# Swaps in a minibinder against a JAB domain-containing protein

The binder covered a surface made of an alanine-rich helix, a neighbouring strand bearing a tryptophan, and loops carrying acidic side chains. This surface belongs to a JAB domain-containing protein from a Planctomycetota bacterium, and the sequence used may be just one domain of it. All structures and binding effects described here were computed, and none was measured.

Target sequence: MSSVSEWLTRDLCEELMRAGQAALPREACGILVRQGDRELHAVQLPNRAKDEGCFEMTAADVAHALEGNAWVGSWHSHPGGDSTPSPADREADWEGGLCLIVGLGSDRNGACCSLWGLKGGVFELLERQEIHPQEATPAPGQPCASST

Starting minibinder, 93 residues: MESMSMRLRTPVTVDGKPARMDITITQEEIDVDDDDDDDDEDEKYKYDYTITGKIYDEEDGKLIEEFEPTGLSNQEEMLSALYSILSNNVELQ

The two are predicted to dock like this:
Amino acid sequence: MSSVSEWLTRDLCEELMRAGQAALPREACGILVRQGDRELHAVQLPNRAKDEGCFEMTAADVAHALEGNAWVGSWHSHPGGDSTPSPADREADWEGGLCLIVGLGSDRNGACCSLWGLKGGVFELLERQEIHPQEATPAPGQPCASST
Amino acid sequence: MESMSMRLRTPVTVDGKPARMDITITQEEIDVDDDDDDDDEDEKYKYDYTITGKIYDEEDGKLIEEFEPTGLSNQEEMLSALYSILSNNVELQ
């Protein structure tokens, strides 16, 4: 796992994967901020969309999330999808900044986080990280735990 | 030089009728100061904010009202303006 920059940390990706999983089957969403000179931080907001397969945030919720934080972008999850922009994402109503997409995939054991730069409606992949949260042992290796 | 914007949609009621308010918040970084430059004013990045709001009739999509507070030189001023906009439109319901 390489860190191209320090923006897309493992902790951030794991946080967003959990948020996306908790929101299933709906999308989770929120904004991306930077607190002082800290790395990228995500704030989850209620998804107010009425239709499936999309997300919508209200101005009031966004305003609260921006208190004390420098706004740098947005994030959302793709239930059962990958971390690339969907057609709806490409028609979304924002310009500039960052877009972090958490693909929850058809494989329920992991997630793929992609950080995109948005310029003039064009998405450019900046960083990508796969999250494979310890599926290494669905059954703990308890037999060898020091019973000997 | 860096500019970011976010467009948000909020259902509102104008004179008892459904409408949609589209709000665009624009944040422009200004600490770069192209004409510098040898002053260095490097406090943390500074931003100018603009809020553009447009209210459309939900039934026919026509523009009902438009506003654009400017001169918002920090996030606190921007948020205060945004809250004021939201409170006024909620009250119109």

In the starting model, the binder's first strand ran past the target's Ala59, Val62 and Trp71 and the loop from Asp93 to Gly97. Its second strand also reached Trp71, while its first helix lay against the target's helix around Ala63. Each trial made one swap in the parent, meaning the best design up to that point.

## 1. S5A

With S5A, the binder's predicted hold on the target loosened. In the parent, Ser5 on the first strand made a backbone-to-backbone hydrogen bond with the target's Glu95. Alanine keeps those backbone atoms, so that bond alone does not explain the loss, and the variant could not be placed reliably on the target. The missing hydroxyl may have mattered. The parent was kept.

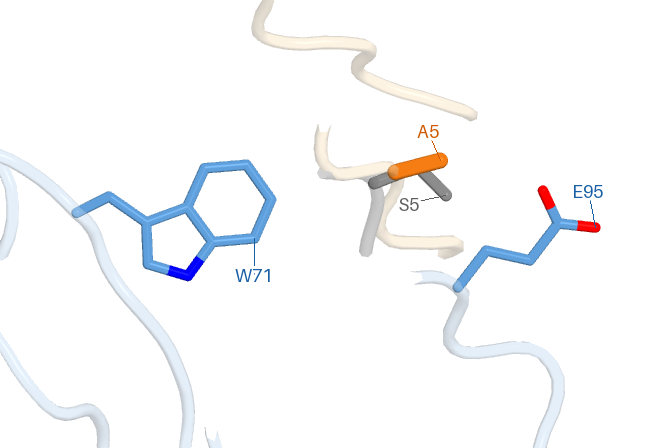
S5A beside the target's Trp71 and Glu95, with the old side chain gray, the new one orange and target residues blue, as in every close-up. Dashes in these pictures mark polar contacts in a single prediction; the description keeps to bonds found in a majority of the models.

## 2. M6L

M6L made computed binding weaker. The binder's Met6, also on the first strand, had rested against the target's Val62 and Trp71, and the leucine variant gave no dependable model of the complex. Both side chains are hydrophobic, but leucine is shorter and branched, so it may have fitted poorly where a flexible methionine could reach. Methionine stayed.

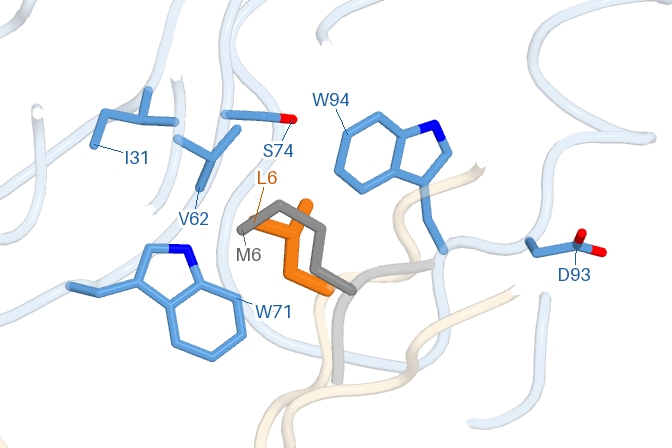
M6L with the target's Ile31, Val62, Trp71, Ser74, Asp93 and Trp94.

## 3. T10M

In silico, T10M lowered affinity for the target. Thr10, further along the binder's first strand, had only grazed the target's Ala59. Methionine removed its hydroxyl and added a long nonpolar chain, perhaps more than the space could take, though the variant's position was too uncertain to show a clash. The swap was dropped.

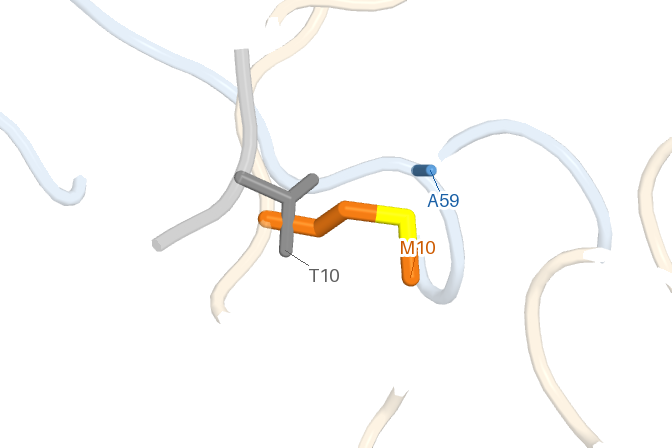
T10M next to the target's Ala59.

## 4. Y83D

The modelled interaction between the target and the Y83D variant suffered badly. Tyr83, on the binder's first helix, had lain against the target's Ala63 and hydrogen-bonded to Glu67. No trustworthy arrangement emerged with aspartate. It is much shorter and would bring a negative charge near that glutamate, so lost reach and repulsion were both plausible causes. The parent stood.

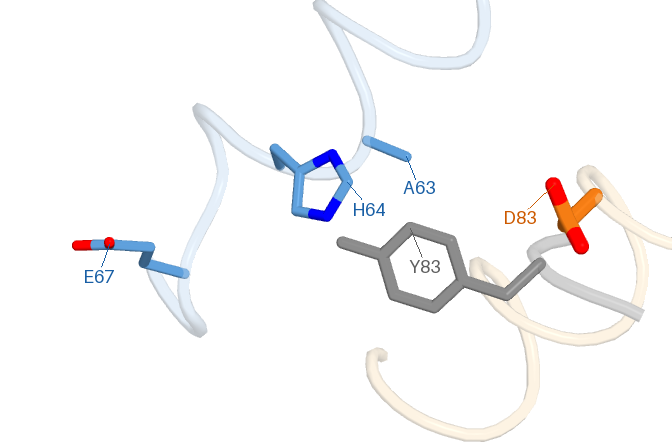
Y83D with the target's Ala63, His64 and Glu67.

## 5. S5N

With S5N, the computed hold on the target became far looser. The binder's Ser5 backbone had paired with that of the target's Glu95, but the asparagine variant found no well-defined place to sit. Since both alanine and a larger polar residue had fared worse, the position appeared to suit serine's particular combination of small size and a hydroxyl. Serine was retained.

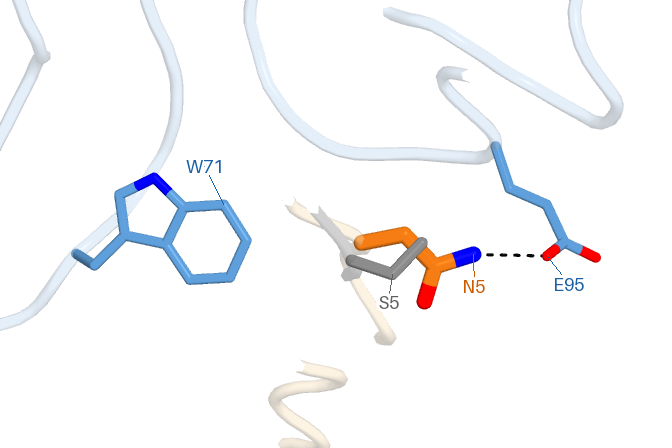
S5N near the target's Trp71 and Glu95.

## 6. R7F

R7F made predicted binding much weaker. Arg7, on the binder's first strand, had leaned on the target's Asp93, and its replacement left the complex poorly defined. A flexible, positive side chain suits an acidic loop, whereas a rigid, neutral ring probably offered it little. The swap was not taken forward.

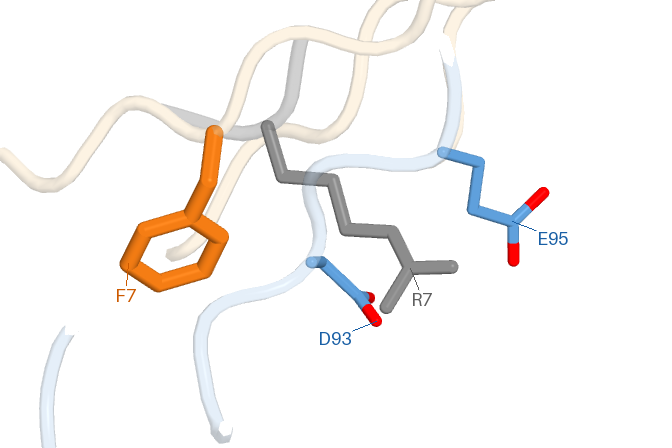
R7F beside the target's Asp93 and Glu95.

## 7. L79T

In silico, L79T sharply reduced affinity for the target. Leu79, on the binder's first helix, had nestled against the target's Ala63, Leu66 and Glu67. The threonine variant could not be positioned with any certainty. Its hydroxyl would have faced a largely nonpolar patch, where shedding water without gaining a hydrogen bond is costly. The parent remained unchanged.

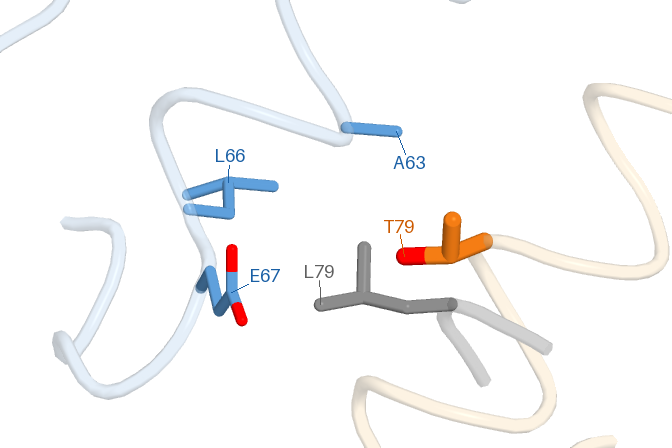
L79T facing the target's Ala63, Leu66 and Glu67.

## 8. T10Y

The predicted interaction between the target and the T10Y variant deteriorated greatly. The binder's Thr10 had made only a glancing contact with the target's Ala59, and tyrosine yielded no reliable binding geometry. Together with the methionine result, this suggested little room for bulk here, even when the side chain carried a hydroxyl. Tyrosine was discarded.

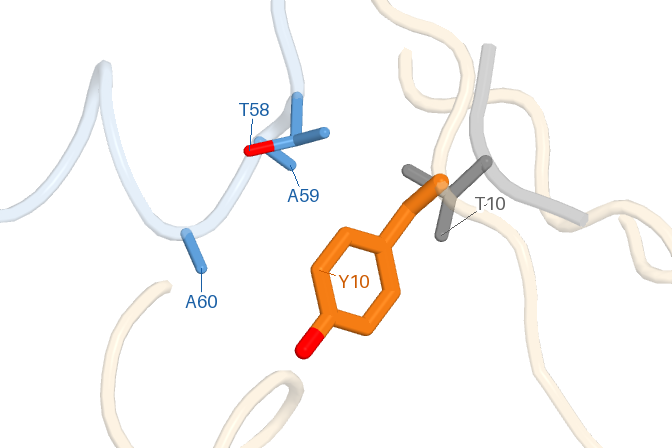
T10Y with the target's Thr58, Ala59 and Ala60.

## 9. Y83R

With Y83R, the modelled hold on the target was essentially unchanged. Tyrosine's contact with the target's Ala63 and its hydrogen bond to Glu67 gave way to a salt bridge from the binder's Arg83 to Glu67. The binder's Leu79 also lost touch with that glutamate. The new charge pairing may have roughly offset the lost packing. Unlike aspartate, both tyrosine and arginine are long and can donate a hydrogen bond to a carboxylate. With no clear gain, tyrosine stayed.

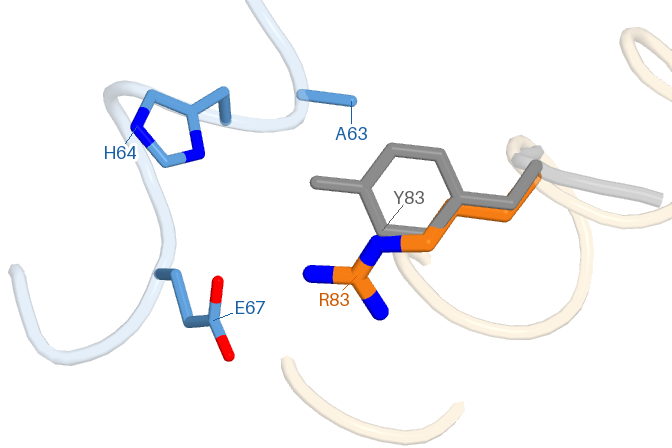
Y83R alongside the target's Ala63, His64 and Glu67.

## 10. M4S

M4S made computed binding far weaker. Met4, early in the binder's first strand, had spread across the target's Trp71, Val72, Gly96 and Gly97. The serine variant had no convincing placement. Glycines leave the backbone open for a long side chain to lie against, and a short, polar serine probably left both that surface and the hydrophobic residues beside it uncovered. The parent was kept.

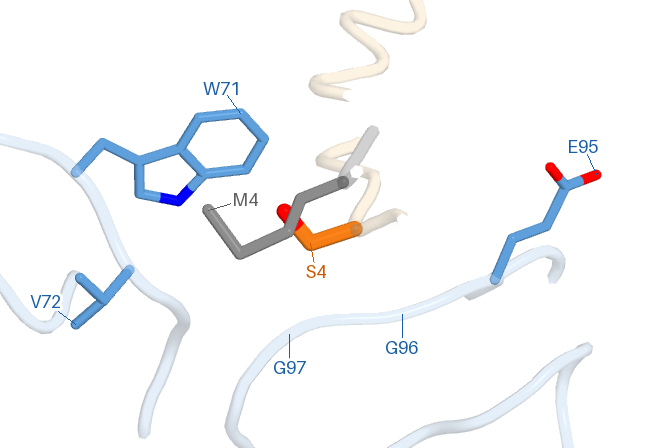
M4S with the target's Trp71, Val72, Glu95, Gly96 and Gly97.

## 11. L79M

In silico, L79M lowered affinity for the target by a wide margin. Where the binder's leucine had met the target's Ala63, Leu66 and Glu67, methionine produced no credible complex. Hydrophobicity alone was evidently not enough, and the longer, more flexible chain may have sat badly between the helices. The swap was set aside.

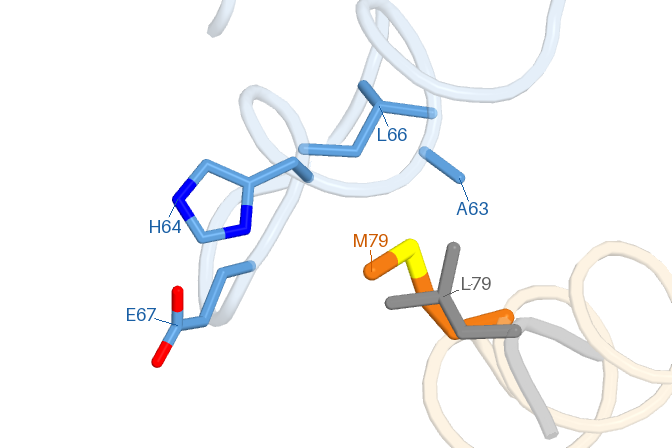
L79M near the target's Ala63, His64, Leu66 and Glu67.

## 12. T10S

The computed interaction between the target and the T10S variant benefited. Threonine had merely brushed the target's Ala59, whereas the binder's Ser10 hydrogen-bonded to that residue's backbone. Losing a methyl group probably let the hydroxyl approach more closely, consistent with the poor showing of the larger methionine and tyrosine. The gain came even though the binder's Gln27 lost its hydrogen bond to the backbone of the target's Trp71. This variant became the parent.

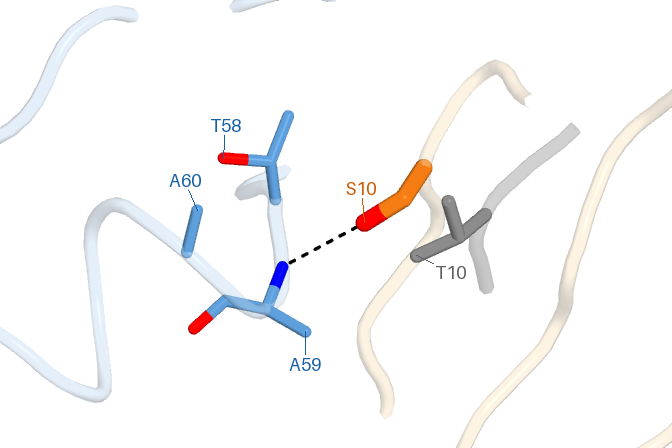
T10S beside the target's Thr58, Ala59 and Ala60.

## 13. E2N

With E2N, the predicted hold on the target stayed about the same. Glu2, at the beginning of the binder's first strand, had been in marginal contact with the target's Lys119, and asparagine made no lasting contact with the target. Despite their opposite charges, the glutamate and lysine had apparently contributed little. The T10S parent was retained.

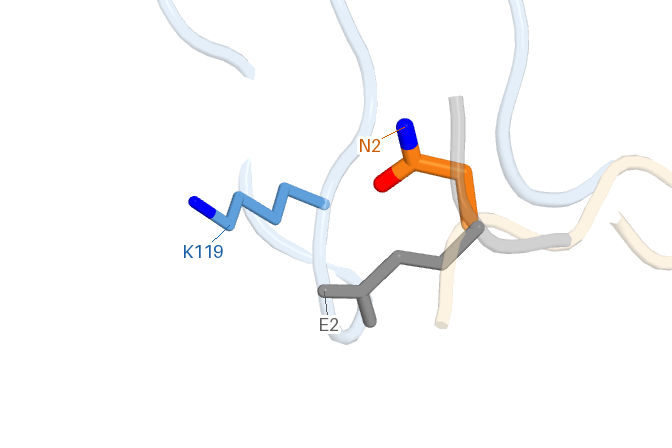
E2N and the target's Lys119.

## 14. L79V

L79V made predicted binding stronger. The binder's leucine had touched the target's Ala63, Leu66 and Glu67, while valine kept only Ala63. Elsewhere, the binder's Ser5 lost its backbone-to-backbone bond with the target's Glu95, and the binder's Leu8 came away from the target's Thr58. These losses do not explain the improvement.

A compact nonpolar side chain may have let the helices settle together more comfortably, which would fit the setbacks with the longer methionine and the similarly shaped but polar threonine. Those swaps were made before T10S, however, so the comparison was imperfect. The design carrying T10S and L79V became the parent.

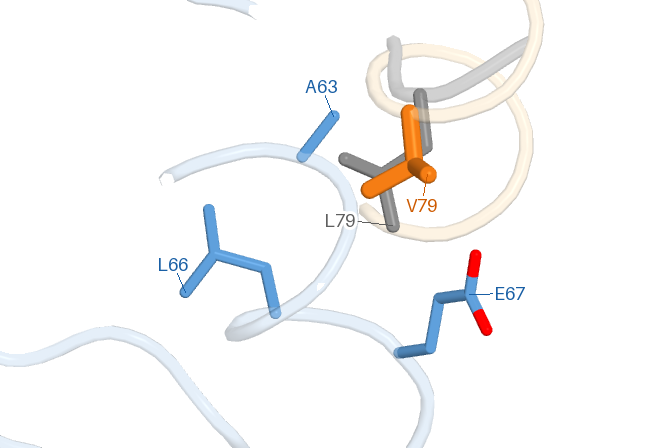
L79V with the target's Ala63, Leu66 and Glu67.

## 15. I25L

In silico, I25L reduced affinity for the target. On the binder's second strand, isoleucine and leucine both rested against the target's Trp71, and the binder's Leu8 even regained contact with the target's Thr58. The contacts therefore did not account for the decline. Isoleucine's branching near the backbone generally favors strands, which may have helped here. The parent was kept.

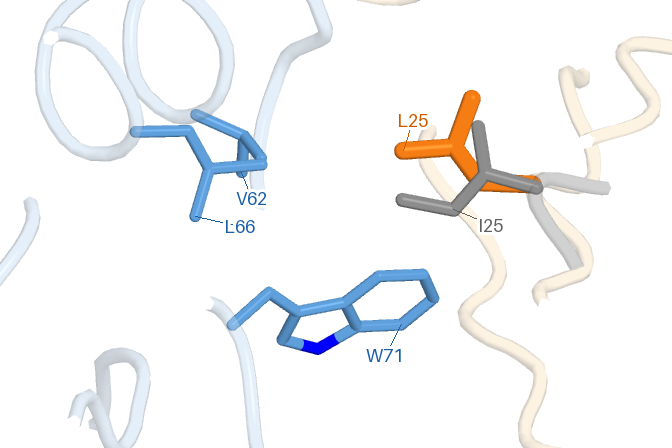
I25L near the target's Val62, Leu66 and Trp71.

## The resulting design

The best design carried T10S and L79V. It was predicted to bind far better than the starting minibinder, and its interface was modelled with confidence.

Final sequence: MESMSMRLRSPVTVDGKPARMDITITQEEIDVDDDDDDDDEDEKYKYDYTITGKIYDEEDGKLIEEFEPTGLSNQEEMVSALYSILSNNVELQ

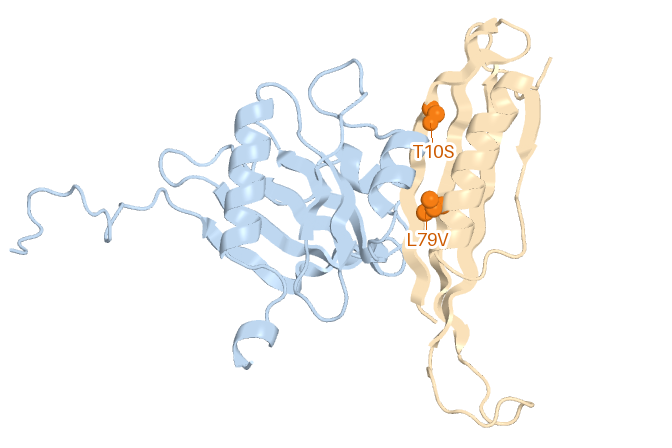
The whole final complex, with the target pale blue, the binder pale orange and the side chains that differ from the start as orange spheres.

## What this target wants from a binder

The predictions favored hydrophobic cover around the target's Trp71 and Val62. The binder's Met4 and Met6 supplied long, flexible side chains there, with Ile25 adding contact to Trp71 from the second strand. Even leucine was a poorer substitute at positions 6 and 25.

Along the same first strand, they favored serine at binder positions 5 and 10, which in the final model hydrogen-bonded to the backbones of the target's Glu95 and Ala59. Positive charge suited the acidic loops, where the binder's Arg7 formed a salt bridge with Asp93 and its Arg9 with Glu56, although Arg9 was never varied.

Against the target's helix, the models preferred a compact, nonpolar valine at binder position 79, over Ala63, and a long hydrogen-bond donor such as tyrosine or arginine at 83, facing Glu67. The binder's Leu8, Leu82 and Leu86 also covered this helix and Gln75 bonded to the target backbone just beyond, but none of these was tested. The changes to avoid, by these predictions, were a small polar residue at binder position 4, phenylalanine at 7, bulk at 10, threonine or methionine at 79, and a short acidic side chain at 83.